# Fitting a helical minibinder to the surface of BaeR

This site on BaeR, a transcriptional regulatory protein from Chloroflexota, offers few side chains to hydrogen-bond with. It is mostly proline, alanine, leucine and other nonpolar residues, with acidic groups alongside. A binder has to cover that greasy surface without cutting those charges off from water or a suitable partner.

Target sequence: MAIILYVEDHPPAQLLMGAVVAEMTIHTLITAGNGEQARQAALQHRPALYIVDLDLPDTDGVSLIRQLKQIHSASAVLVSAYAESVDVERLSGIVDAYLAKPLDPTDVAQIIEHTLTGSN

Starting binder, with two helices joined by a loop: WRIRRRRRRRRRRRRSRRLRRIIRRILRRIERELRAAIARGELREEYEESVRELEEQLRAKLA

Folding the sequences together gives this model.
Amino acid sequence: MAIILYVEDHPPAQLLMGAVVAEMTIHTLITAGNGEQARQAALQHRPALYIVDLDLPDTDGVSLIRQLKQIHSASAVLVSAYAESVDVERLSGIVDAYLAKPLDPTDVAQIIEHTLTGSN
Amino acid sequence: WRIRRRRRRRRRRRRSRRLRRIIRRILRRIERELRAAIARGELREEYEESVRELEEQLRAKLA
């Protein structure tokens, strides 16, 4: 069992992720609606996995992933509606995996398992 | 070969039933959490349409 921090400002997306994690994994999801809340959650809970939306109201998801890893080192998944606009080569070494919107429960569960097993 | 074919169908039907069960549980959980958050004033009713769109995407996987 691990703590997963999901950073997403859209409440319906938070509900979906919460349900997927609850029904398809043994892990616990905590959510943050912006970068400031996410940084505080990382300090308080020390999550084993970050799942971060690219578009956030106070920062971009890549910048936030860098900050979160400095607070507490863990694998990070970037979520984007425009996967083709993400420069994967430039982000290598910062972002460990990618999910495309709309989120598929099976893809989410598989990425979570993969990134948590790889962070051993 | 008839025994092998039956076993493959059983595995696929069982996996499909399990996936459909999980998706139904996800849908029920989403609806419950949405209703609760609206009742507590934590979510605005305007998000109901966005949740219905997500639910439709999930229901498509049941077909």

All structures and binding outcomes here are computational predictions, not measured results. A script chose the mutations, and each variant was compared with the parent sequence, meaning the best design up to that point.

## The proline pair and the target helix beyond it

The variant R29->Y/S50->G ranked better and became the parent sequence. Tyrosine gave up arginine's salt bridge to target E23 but covered more of the target helix, adding L15 and G18. Glycine, on the binder's second helix, retained little of serine's contact with target P12. The broader coverage may have helped, though neither mutation was tested alone.

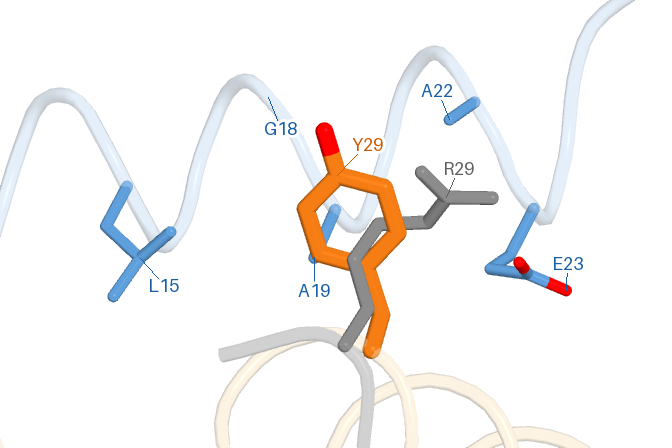
R29->Y beside target L15, G18, A19, A22 and E23, with the old side chain gray, the new one orange and target residues blue. Throughout, dashed lines are the polar contacts of just the one model drawn; the text follows the consensus of the predictions, so the two can differ.

With L19->F/V51->T/L54->P/L58->F, predicted binding was far weaker. Binder V51 had rested against target P12 and L15, and binder L54 against target L16, but the variant could not be placed reliably. Proline lacks the backbone NH that a helix needs, making a disrupted second helix a plausible cause.

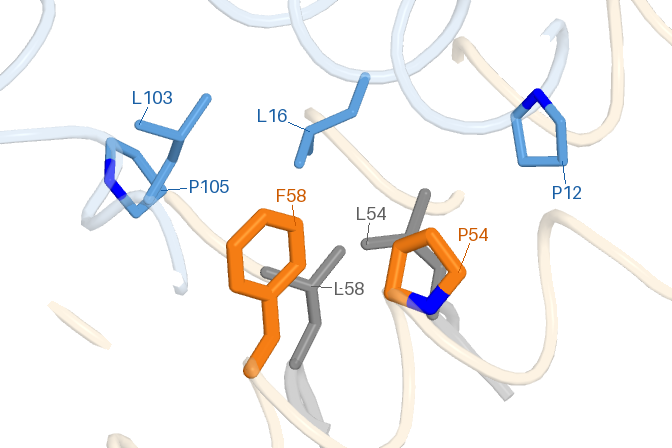
L58->F and L54->P with target P12, L16, L103 and P105.

I30->V/Y47->K/L54->F ranked far worse and gave no trustworthy complex. The old side chains had met target L15, the P11/P12 pair and L16, respectively. With all of them altered together, the cause remained unclear.

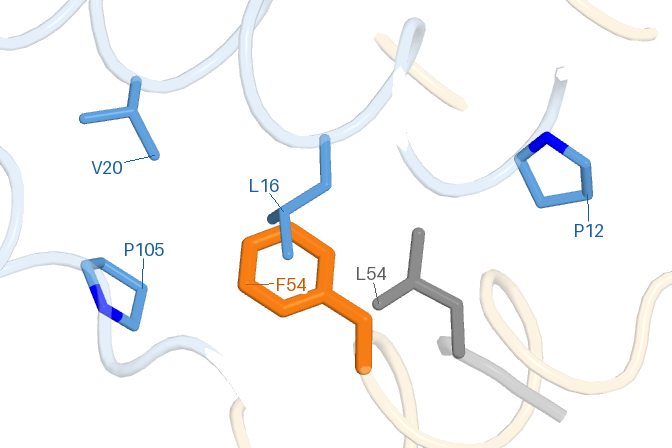
L54->F, laid onto the earlier design's pose, near target P12, L16, V20 and P105.

Y29->R/L54->I/Q57->F/K61->L was predicted to strengthen binding, and all four mutations were carried forward. The binder shifted, R29 recovered its salt bridge to target E23, and I54 reached target P12 as well as L16. Where Q57 had made no lasting contact, F57 lay against the target loop at P102, L103 and D104, while L61 only grazed the target. Binder I26 also regained target V20, E23 and M24, so several changes could have contributed.

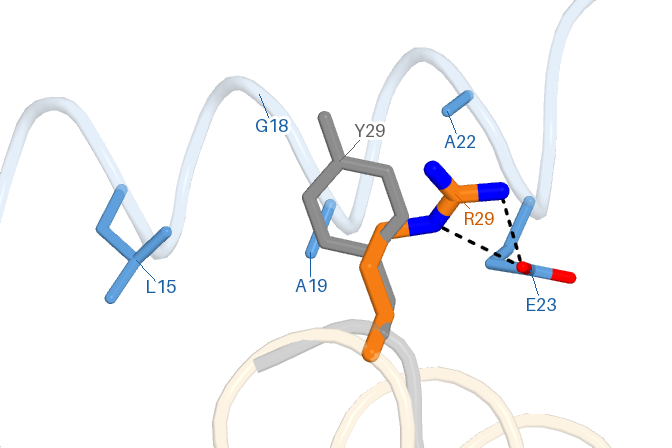
Y29->R with target L15, G18, A19, A22 and E23.

## The binder's first helix, from target L15 to M24

I22->V/I26->M/Y47->R/L61->M ranked far worse. Binder positions 22 and 26 kept their partners and M61 settled against target P105, but R47 lost the tyrosine's contact with target P12. These modest contact changes did not explain so large a drop.

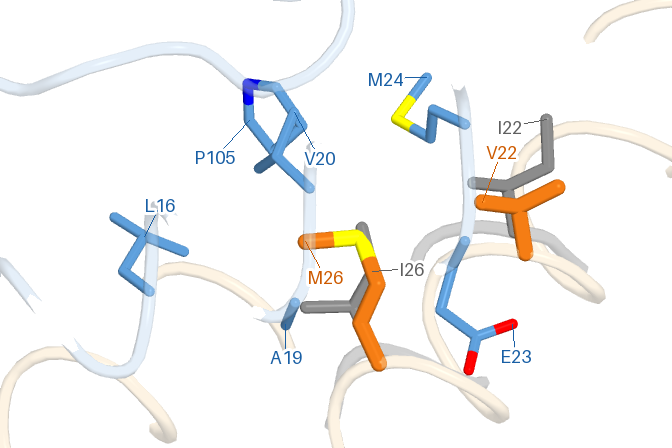
I26->M and I22->V with target L16, A19, V20, E23, M24 and P105.

Predicted binding was much weaker for I22->M/I26->W/I30->R/L61->H, which had no dependable docking arrangement. Binder I26 had sat among target A19, V20, E23, M24 and P105, where tryptophan may have been too bulky. Arginine at 30 also put a charge where isoleucine had covered the nonpolar target residues L15, L16 and A19.

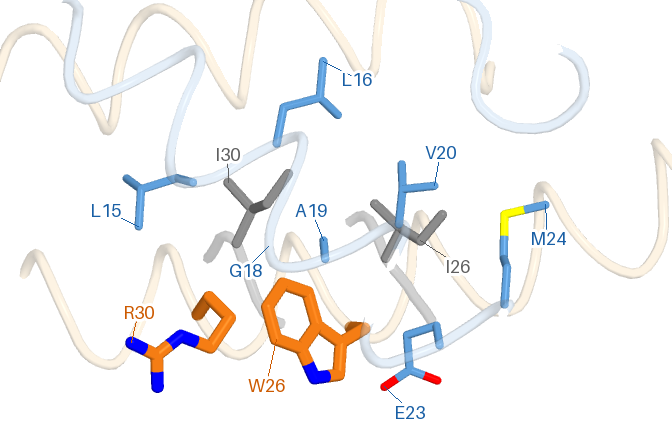
I26->W and I30->R along the target helix from L15 to M24.

R5->P/L19->Q/I30->V ranked about the same, so the parent sequence stayed. Binder position 5 was off the interface, and position 19 brushed target T106 before and after. The shorter V30 lost target L16 and only skimmed L15 and A19. As the binder shifted, its R11 gained a salt bridge to target D107, which may have compensated.

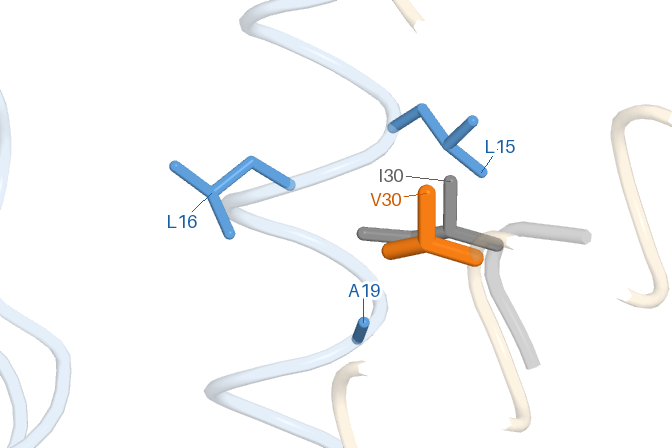
I30->V with target L15, L16 and A19.

I30->V/E42->R/G50->A was predicted to weaken binding greatly. V30 kept only target L15, and binder position 42 stayed out of contact. A50 met target P12, but the binder moved, pulling its Y47 off target P12 and its V51 off target P12 and L15. Since V30 had just been tolerated, the added methyl at 50 was a possible culprit, perhaps acting as a wedge.

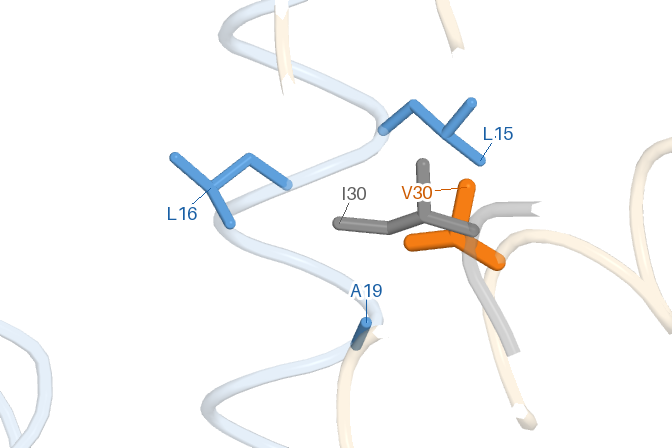
I30->V facing target L15, L16 and A19.

The variant I26->V/I30->V/F57->M/L58->V ranked far worse. V26 no longer reached target P105, V30 lost target A19, and V58 left the interface. M57 exchanged the target loop for P105. Other contacts appeared as the binder shifted, but apparently did not make up for shrinking so many side chains together.

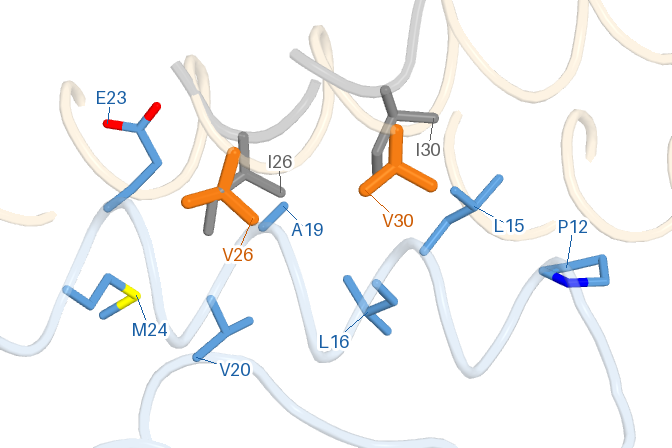
I26->V and I30->V with target P12, L15, L16, A19, V20, E23 and M24.

For R25->V/R29->T/L61->H, predicted binding was far weaker, and the binder's placement was uncertain. Both arginines had formed salt bridges with target E23. Short, neutral replacements could not do that, which probably contributed.

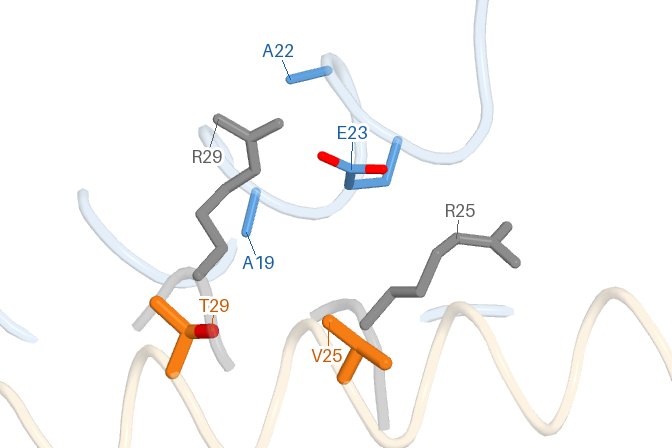
R29->T and R25->V near target A19, A22 and E23.

## Around target L16 and the loop leading to P105

L19->N/L58->V/L61->A ranked much worse, with no convincing complex. Binder L58 had spanned target L16 and P105, whereas L19 and L61 had made only glancing contacts. Valine is shorter than leucine and less suited to a helix, so position 58 was a reasonable suspect.

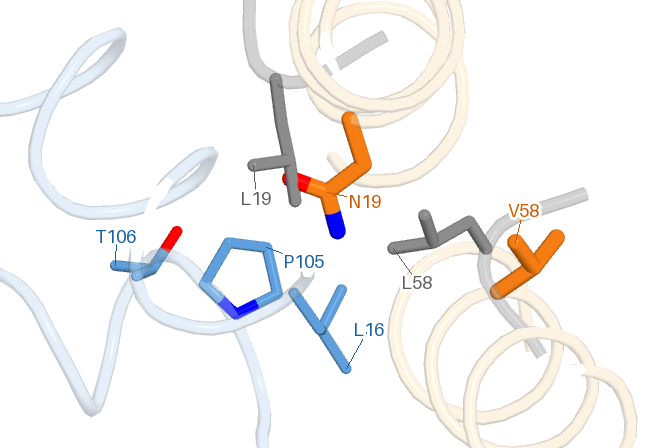
L19->N and L58->V with target L16, P105 and T106.

With I30->F/Y47->D/L58->Y, predicted binding was stronger, and this variant became the parent sequence. F30 kept target L15 and L16 and traded A19 for P12. Y58 preserved leucine's contacts with target L16 and P105 and added a hydrogen bond to the target L103 backbone, a dual role that suits a ring tipped with a hydroxyl. D47 held only target P12, but the binder shifted and its L43 covered target P11 and P12. The gain belonged to the set as a whole.

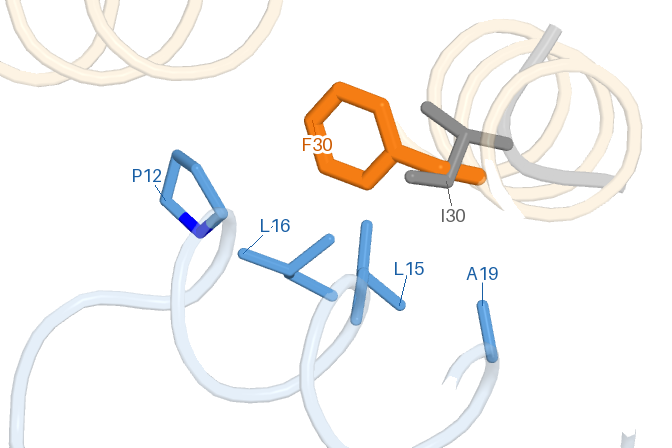
I30->F with target P12, L15, L16 and A19.

R25->H/D47->W/I54->V/F57->K ranked far worse. W47 added target P11, but H25 lost the salt bridge to target E23, V54 lost target P12, and K57 kept only target P102. Despite its positive charge, the lysine formed no salt bridge with target D104. These losses seemingly outweighed anything the larger ring at 47 offered.

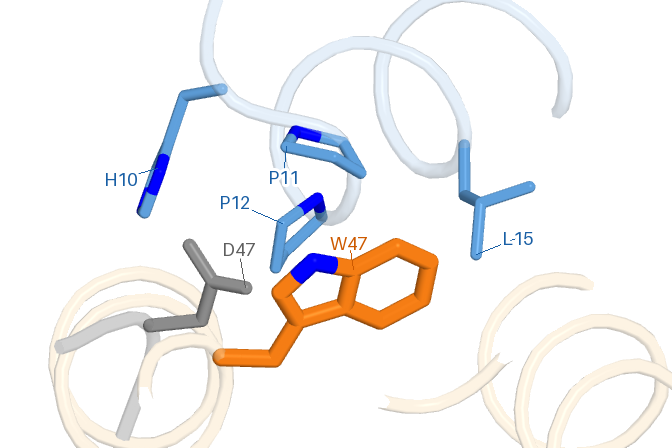
D47->W beside target H10, P11, P12 and L15.

R29->Y/F57->M/Y58->M was predicted to weaken binding. Y29 gave up target E23 and, unlike before, did not reach target L15 or G18, suggesting that its value depended on the rest of the interface. M57 swapped target D104 for P105, and M58 lost both target L16 and the backbone hydrogen bond.

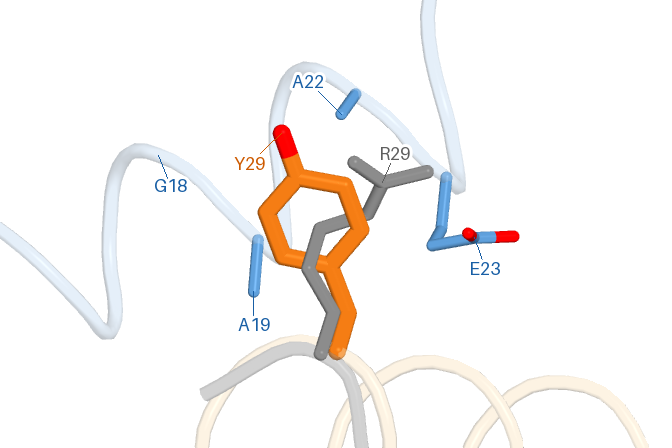
R29->Y with target G18, A19, A22 and E23.

## The rim and centre of the contact surface

W1->M/L19->Q left predicted binding essentially unchanged and was not kept. Binder position 1 had no lasting contact, and Q19 let go of target T106. Binder F57 picked up target L103 while Y58 lost its hydrogen bond there. Neither that bond nor the T106 contact therefore appeared indispensable.

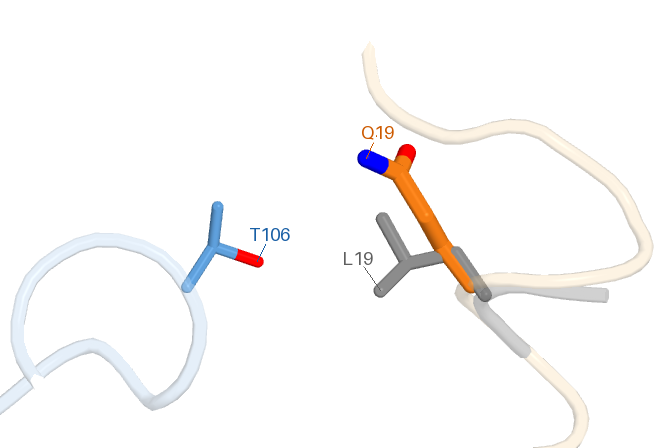
L19->Q near target T106.

I22->G/F30->V/R44->S/F57->Y ranked far worse. G22 scarcely reached target M24, V30 lost target P12, and Y57 lost target D104, while binder position 44 remained off the interface. Thinner packing along the first helix, perhaps with added flexibility from glycine, was a likely reason.

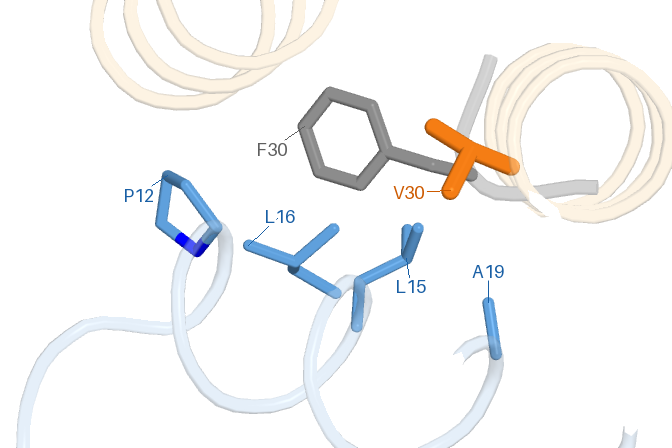
F30->V with target P12, L15, L16 and A19.

With I3->F/F30->V, predicted binding was far weaker. V30 kept target L16 but lost P12 and L15. Further away, binder I26, L43 and F57 lost target P105, P12 and D104, respectively. Binder position 3 made no lasting contact in either form, so the missing ring at 30 was the probable cause. Valine had once stood in for isoleucine, but this arrangement seemed to depend on phenylalanine's reach.

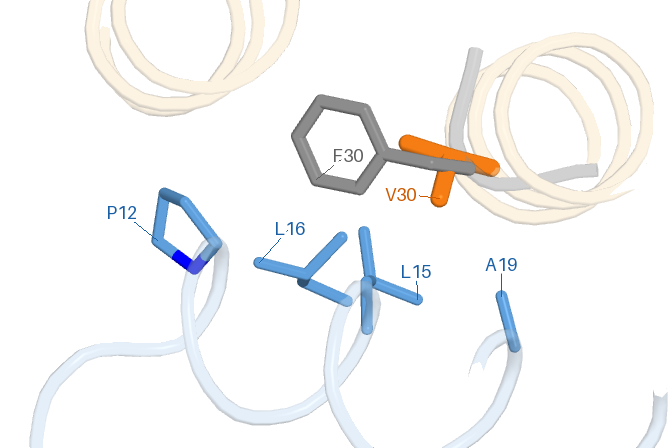
F30->V opposite target P12, L15, L16 and A19.

R25->Q/E33->K/F57->M ranked worse. Q25 still touched target E23 but could not form a salt bridge, and K33 met target L15 as glutamate had. M57 lost target D104, and binder Y58 lost its hydrogen bond. The missing charge pair and reduced loop coverage may both have mattered.

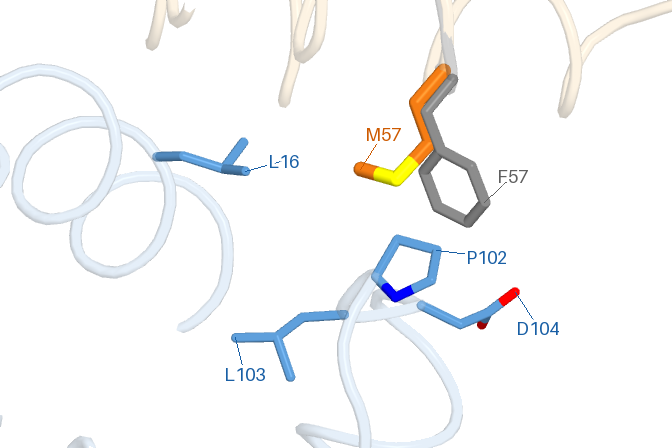
F57->M with target L16, P102, L103 and D104.

## The whole interface

The best design was the one produced by I30->F/Y47->D/L58->Y, and it ranked far better than the start. Altogether it carried I30->F/Y47->D/S50->G/L54->I/Q57->F/L58->Y/K61->L, and its interface was predicted with confidence.

Final sequence: WRIRRRRRRRRRRRRSRRLRRIIRRILRRFERELRAAIARGELREEDEEGVREIEEFYRALLA

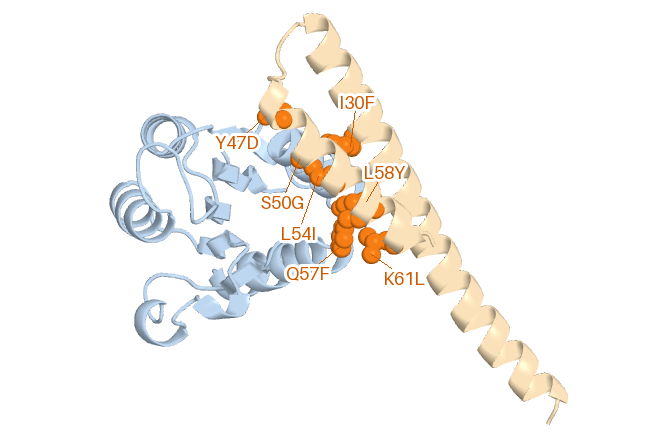
The final complex, with the target pale blue, the binder pale orange and side chains that differ from the start as orange spheres.

The predictions favored a broad nonpolar face built from both binder helices. On the first, isoleucine at 26 covered target A19, V20, M24 and P105, supported by isoleucine at 22. Phenylalanine at 30, the best-supported single choice, spanned target P12, L15 and L16. On the second helix, valine at 51 and isoleucine at 54 met target P12, with glycine at 50 perhaps leaving room for it. Aromatic rings at 57 and 58 covered the target from P102 to P105. Arginines at binder positions 25 and 29 paired with target E23, although the evidence at 29 was mixed, and position 19 tolerated a polar glutamine.

The predictions disfavored variants that shrank F30, replaced I26 or F57, removed the charge at 25, put a charge at 30, or placed proline within the contacting part of the second helix. Because mutations always came in groups, these preferences were inferred from combinations, and a new design would best keep the nonpolar face and its flanking arginines together.